Scientist: The target is a deaminase, or possibly one domain of it: MGRILFDTATSINGWIADEHNSLDWLFVVDGGDHPDEGLFPDGATVLVEGSTTYQWVLDHDDILHHPEKWQDFHGSRPAFVFTTRRLPRPEGADVRFVSGAVTDHIGAIREAAGDGDIWVVGGGDLAGQFLDAGLLDQIALSVAPVALTGGAPLLPRRLESDRLRLVSAQAHGQFARLLYDVVR

The starting minibinder is: MPYSDYSPEEREEAERVAYEALQEEAERGGPGAKRLAAELSELLEAIKENPEDKELRMQFRKTIFKAFTSGFSSKNLAPVVELFNMMVGRR

Every structure and every effect on binding here is a computational prediction, not a measurement.

The first trial is L36F with K66E. Both binder residues touch target D72, and K66 forms a salt bridge with target D61. Is the pair predicted to improve or worsen binding?

Colleague: To worsen it greatly. No reliable binding arrangement emerges, so the starting design stays. Glutamate would put a negative charge beside two target aspartates, a plausible cause, though the bulkier phenylalanine could also contribute.

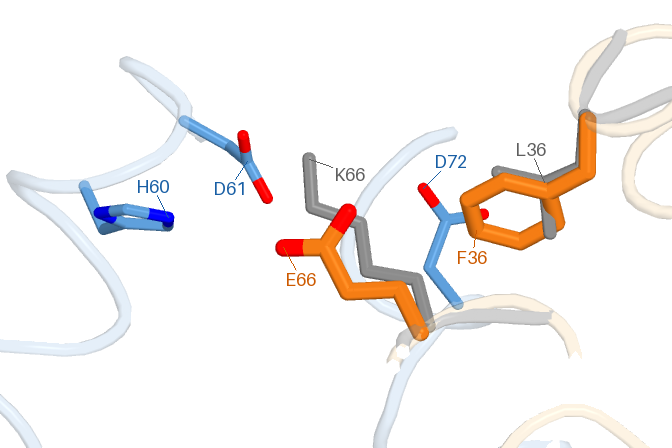
Binder K66E and L36F are overlaid near target H60, D61 and D72, with old side chains gray, new ones orange and target residues blue. Here and below, any dashes link polar atoms that lie close in one sampled model; the discussion ignores those that don't recur across predictions.

Scientist: Next are R61F and S74H. Binder R61 pairs with target D30 and hydrogen-bonds to the target backbone at F27 and V29, while binder S74 bonds to the backbone of target P35. Do these compromise predicted binding?

Colleague: Yes, severely, and they are dropped. The binder's placement becomes uncertain. Phenylalanine offers neither arginine's charge nor its hydrogen bonds, and histidine may fit poorly where serine sat.

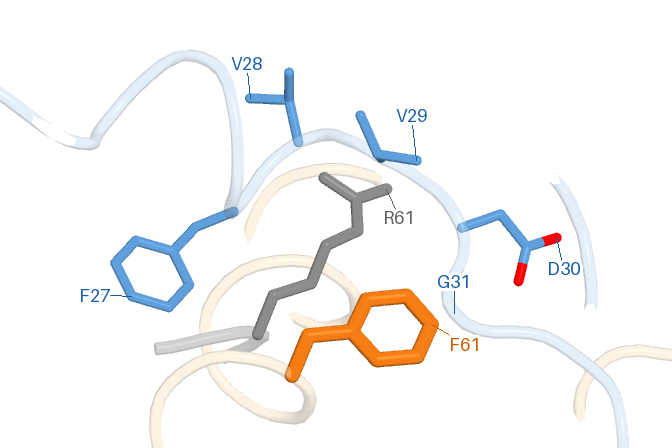
Binder R61F is shown beside target F27 through G31.

Scientist: Binder R35 lies against target K69 and forms a salt bridge with target D72, which binder L36 also touches. Do R35V and L36Y leave modelled binding intact?

Colleague: No, they badly impair it, so the starting design stands. Again there is no trustworthy complex. Valine cannot make the salt bridge, and both aromatics tried at binder position 36 accompany large losses, although neither is tested alone.

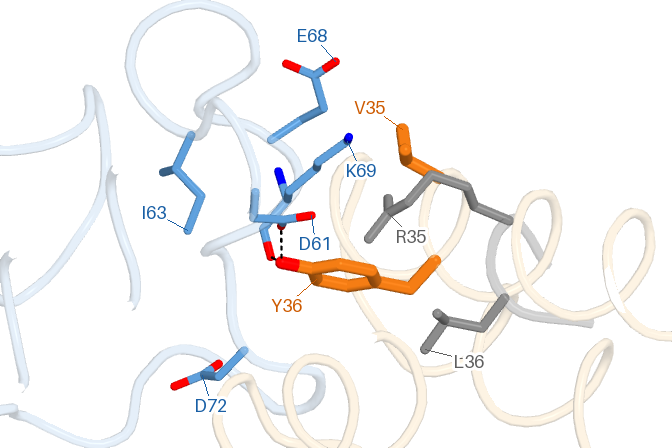
Binder R35V and L36Y appear with target D61, E68, K69 and D72.

Scientist: In the binder's third helix, T69 touches target F40 and F73, and both it and S70 hydrogen-bond to the backbone of target D72. After T69M and S70N, is the binder expected to bind more or less avidly?

Colleague: Far more avidly, it seems, making this the best design so far. M69 reaches target F73 and W119, while N70 hydrogen-bonds along the target backbone from Q71 to F73. Both also bond through backbone to target R77. Methionine's flexible, nonpolar chain probably suits the aromatic patch, and asparagine's amide the exposed backbone, but their contributions can't be separated.

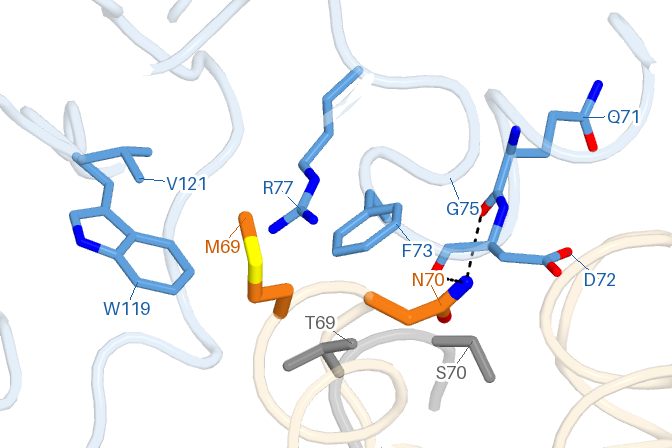
Binder T69M and S70N sit among target Q71, D72, F73, R77 and W119.

Scientist: On that design, binder M58 rests against target F27 and V28, and binder L77 grazes target H34. Is predicted binding gained or reduced with M58I and L77V?

Colleague: Gained, and both are carried forward. I58 keeps the contact with target V28, while V77 has no consistent partner in this model. Compact, branched side chains may fit more easily, but the contacts don't explain the gain.

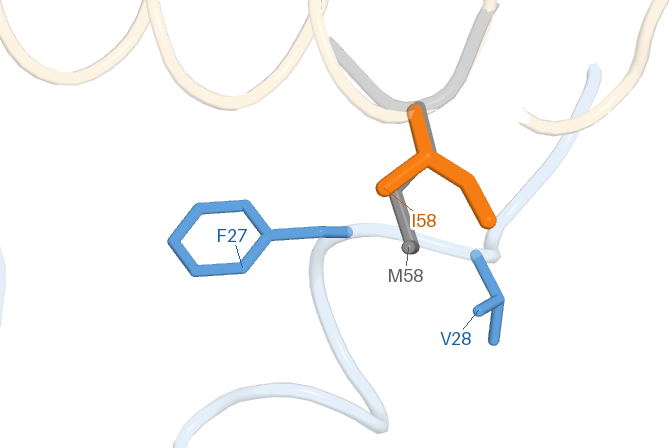
Binder M58I is shown next to target F27 and V28.

Scientist: Binder I64 now has no regular contact with the target, and binder F68 lies against target P35 and F40. Suppose I say I64F and F68Y would impair recognition. True?

Colleague: Not true; recognition is predicted to improve, and this becomes the best design so far. Y68 hydrogen-bonds to target D7 and nestles against F40, P41 and W119. F64 still has no stable partner. Binder R57 also gains a salt bridge with target D30. Tyrosine plausibly helps by keeping the ring while offering a hydroxyl to the aspartate, though an indirect effect of F64 remains possible.

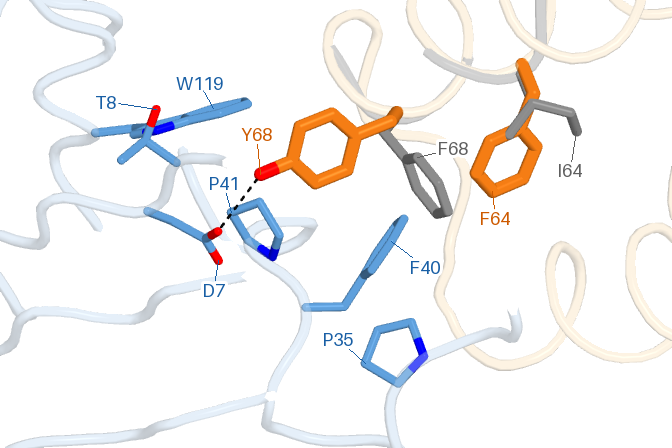
Binder F68Y and I64F are shown with target D7, P35, F40, P41 and W119.

Scientist: Binder G30 and R91 are loop residues without lasting target contacts. Do G30L and R91N improve or worsen computed binding?

Colleague: They worsen it and are left behind. Neither new residue engages the target, but binder R35 loses its packing against target E68, and binder F65 against target L23. Replacing glycine may reshape the loop before the second helix, though the contacts give no direct explanation.

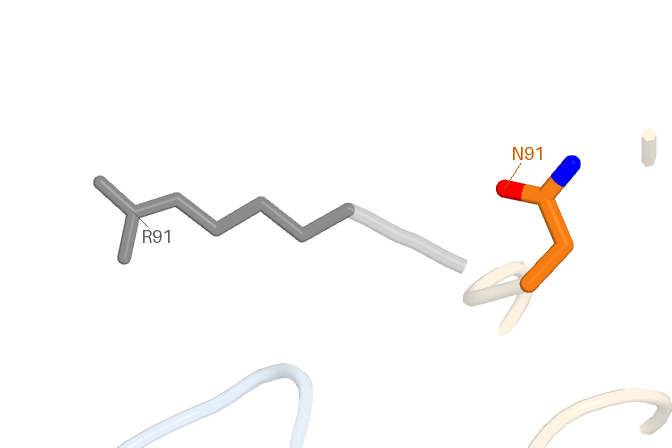
Binder R91N is shown in overlay, with no target residue near enough to draw.

Scientist: Binder A78 touches target H34, and R91 is still unengaged. Do A78Y and R91K compromise binding relative to the best design so far?

Colleague: No, they roughly match it in the predictions, and aren't adopted. Y78 still meets target H34, and K91 only brushes target D30, G31 and Q174. There appears to be room for a ring at binder position 78, with no evident reward.

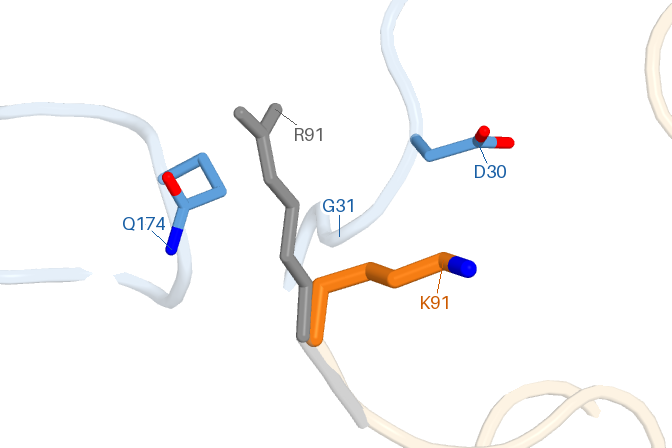
Binder R91K appears near target D30, G31 and Q174.

Scientist: Binder I58 contacts target F27 and V28 in the best design so far, and binder S73 skims target F40 and D42. Do I58V and S73P leave predicted binding intact?

Colleague: Yes, essentially untouched, so we keep the design we have. V58 and P73 meet the same partners as their predecessors. A smaller branched side chain apparently covers that nonpolar spot well enough, and this loop seems to accept proline.

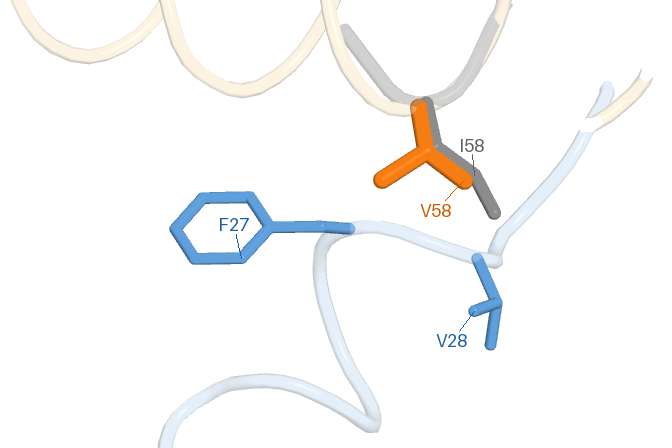
Binder I58V is shown beside target F27 and V28.

Scientist: Binder S74 now touches target F40 and makes a backbone hydrogen bond to target D42, while binder K75 has no settled contact. After S74A and K75S, does the modelled binder hold on more or less avidly?

Colleague: Apparently neither, and they aren't retained. A74 keeps both contacts and adds target E37, while S75 stays unengaged. A bond made through the backbone needs no serine hydroxyl, which probably explains the tolerance.

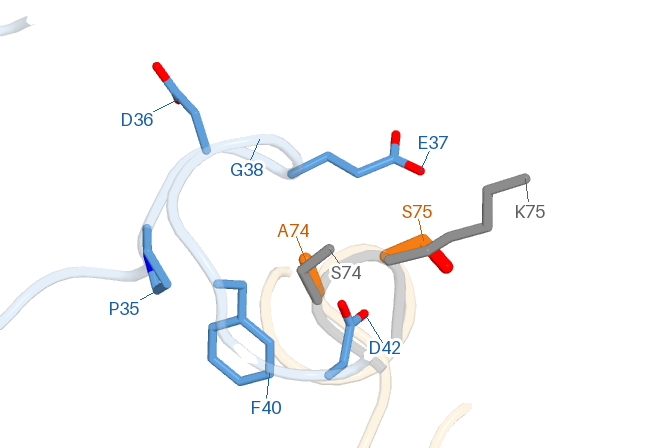
Binder S74A and K75S are shown with target E37, F40 and D42.

Scientist: Binder Y68 bonds to target D7 and lies against F40, P41 and W119. Binder V81 touches target D33 and H34. Is computed binding gained or reduced with Y68F and V81A?

Colleague: Reduced, so Y68 and V81 stay. F68 keeps the ring contacts but loses the bond to target D7, and A81 reaches only target H34. Together with the earlier gain from F68Y, that suggests the hydroxyl matters, although shrinking V81 may cost something too.

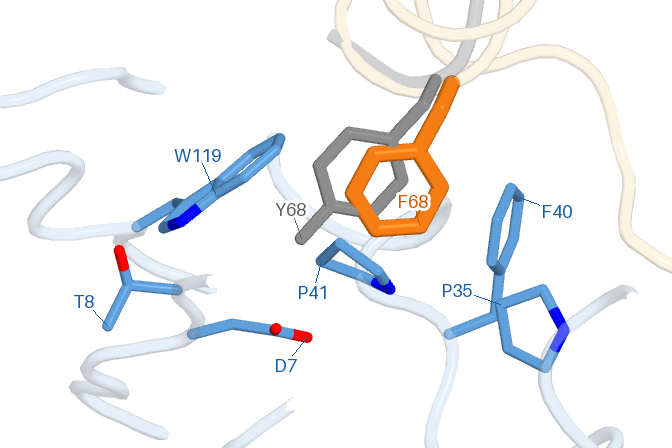
Binder Y68F sits among target D7, F40, P41 and W119.

Scientist: Binder P31 lightly touches target Q71, and binder G71 lightly touches target D42 and R77. P31H and G71R would impair recognition: true?

Colleague: True, by the predictions, and they are discarded. H31 remains peripheral. R71 hydrogen-bonds to the target backbone at D42 and A44, but brings its positive charge close to target R77. Meanwhile binder N70 loses its backbone bonds to target F73 and R77. Repulsion or the loss of glycine's flexibility may disturb that neighbor, outweighing the new bonds.

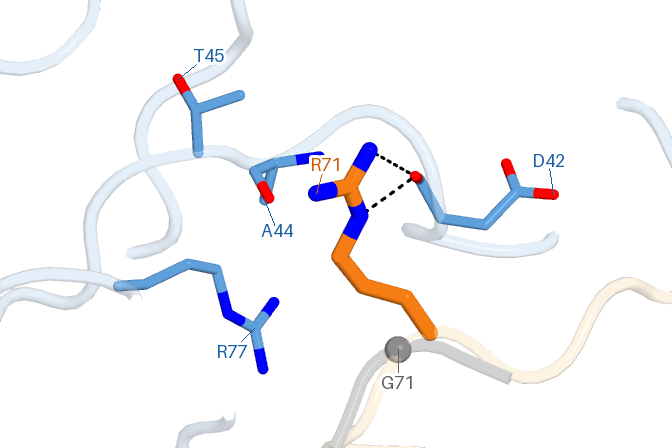
Binder G71R is shown with target D42, A44, T45 and R77.

Scientist: Binder F65 is surrounded by target L23, F27, W56 and F73, while binder S73 makes only glancing contact with target F40 and D42. Do F65E and S73T improve or worsen predicted binding?

Colleague: They worsen it sharply and aren't kept. The binder shifts, leaving E65 against target F40 and T73 just grazing target D42. Glutamate is the likelier culprit, since burying a charge among nonpolar side chains is costly and binder position 73 has already tolerated proline.

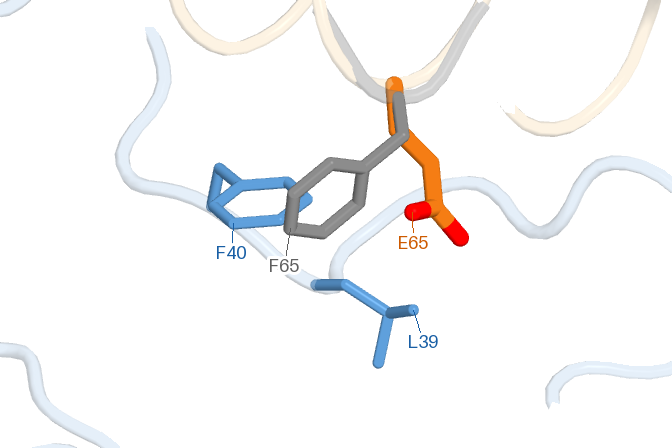
Binder F65E is shown in overlay with target L39 and F40.

Scientist: Binder T63 has no persistent target contact, and binder N85 hydrogen-bonds to the backbone of target G32. Do T63V and N85S compromise modelled binding?

Colleague: No, it stays about level, and the best design so far remains. V63 is also unengaged. S85 touches target G32 and bonds to the backbone of target D33 instead, so one backbone hydrogen bond seems to stand in for another.

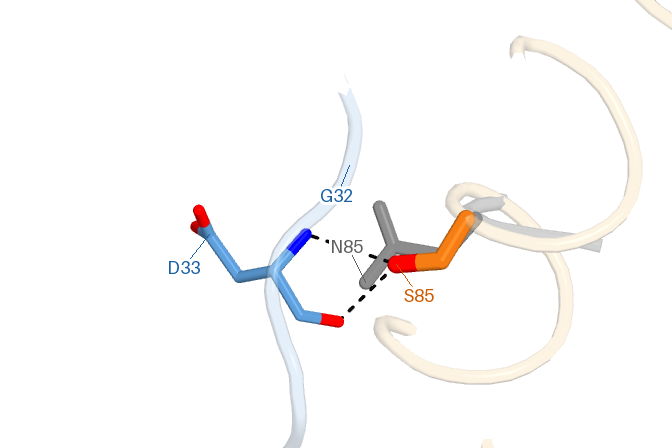
Binder N85S appears beside target G32 and D33.

Scientist: Now take Y68L and G71A. Binder Y68 has its bond to target D7 and its ring against F40, P41 and W119, and binder G71 skims target D42 and R77. Is binding expected to stay intact?

Colleague: No, it is heavily impaired, and both are rejected. The binder moves, L68 hardly reaches target F40, and A71 has no dependable contact. Leucine lacks both ring and hydroxyl, which may explain a larger loss than in the phenylalanine trial. However, both replacements of binder G71 accompany losses, so the glycine may matter too.

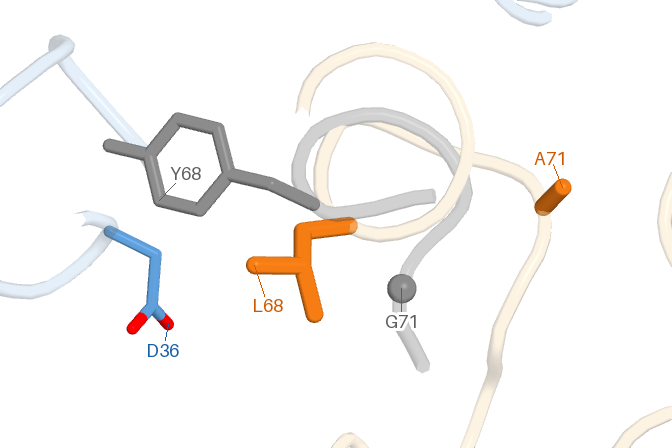
Binder Y68L and G71A are shown in overlay with target D36.

Scientist: Binder G32 sits at the margin of target Q71 and D72, and binder F72 at the margin of target F40 and D42. After G32S and F72M, is predicted binding more or less avid?

Colleague: Much less avid, it seems, so neither is kept. S32 touches target Q71 and hydrogen-bonds to D72, while M72 has no stable target contact. The binder changes position, and its R57 and R61 lose their salt bridges to target D30. Serine may crowd a close approach, or F72 may support the binder's own fold; the contacts don't settle it.

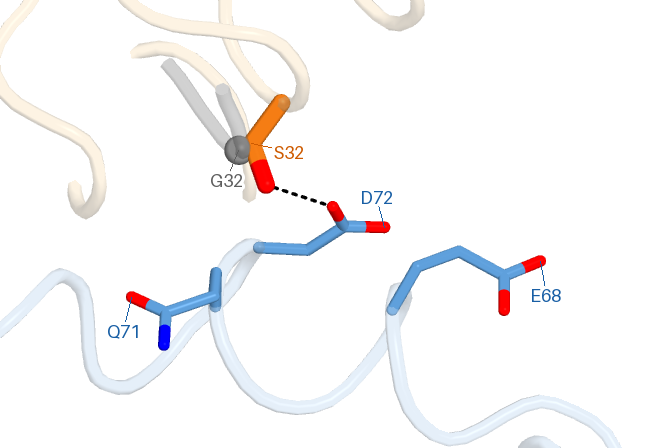
Binder G32S is shown near target E68, Q71 and D72.

Scientist: Binder R35 pairs with target D72 and bonds to the backbone of target E68. Binder R61 pairs with target D30 and bonds to the target backbone at F27 and V29. Is computed binding gained or reduced with R35K and R61Q?

Colleague: Reduced, and the arginines stay. K35 keeps the salt bridge but loses target E68. Q61 touches target F27 and bonds to the backbone of V29 and G31, but forms no salt bridge. Arginine probably suits both sites because it combines charge with several hydrogen-bond donors.

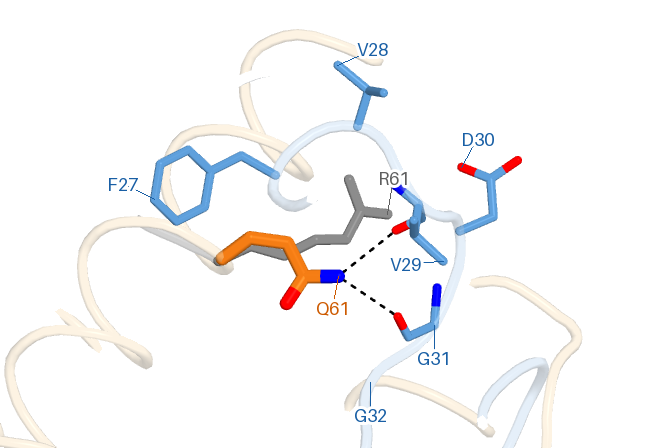
Binder R61Q appears alongside target F27 through G32.

Scientist: Which design comes out best overall?

Colleague: The one carrying M58I, I64F, F68Y, T69M, S70N and L77V. It is predicted to bind far better than the start, with a confidently modelled interface. Its sequence is: MPYSDYSPEEREEAERVAYEALQEEAERGGPGAKRLAAELSELLEAIKENPEDKELRIQFRKTFFKAYMNGFSSKNVAPVVELFNMMVGRR

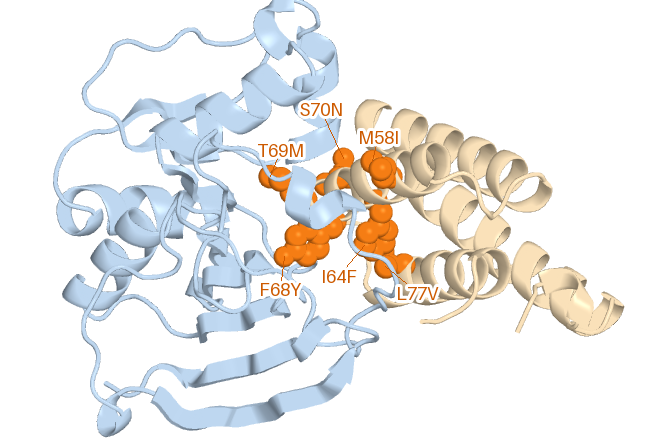
The final complex shows the target in pale blue and the binder in pale orange, with side chains that differ from the start as orange spheres.

Scientist: What does this target want from a binder?

Colleague: The predictions favor a nonpolar center on the binder's third helix. F65 meets target L23, F27, W56 and F73, M69 meets target F73 and W119, and a branched residue at binder position 58 covers target F27 and V28. Binder position 68 prefers tyrosine, with its ring by target F40 and its hydroxyl toward D7, while N70 bonds to the target backbone.

Around that center, they favor positive charges facing the target's aspartates: binder R35 toward D72, R57 and R61 toward D30, and K66 toward D61. Binder positions 73, 78 and 85 look more forgiving.

Since the substitutions come in pairs, individual blame is tentative. Still, the predictions argue against acids at binder positions 65 and 66, aromatics at 36, replacing R35 or R61, and adding a positive charge beside target R77. They also favor leaving binder G30, G32, G71 and F72 alone, even though these make little or no contact with the target.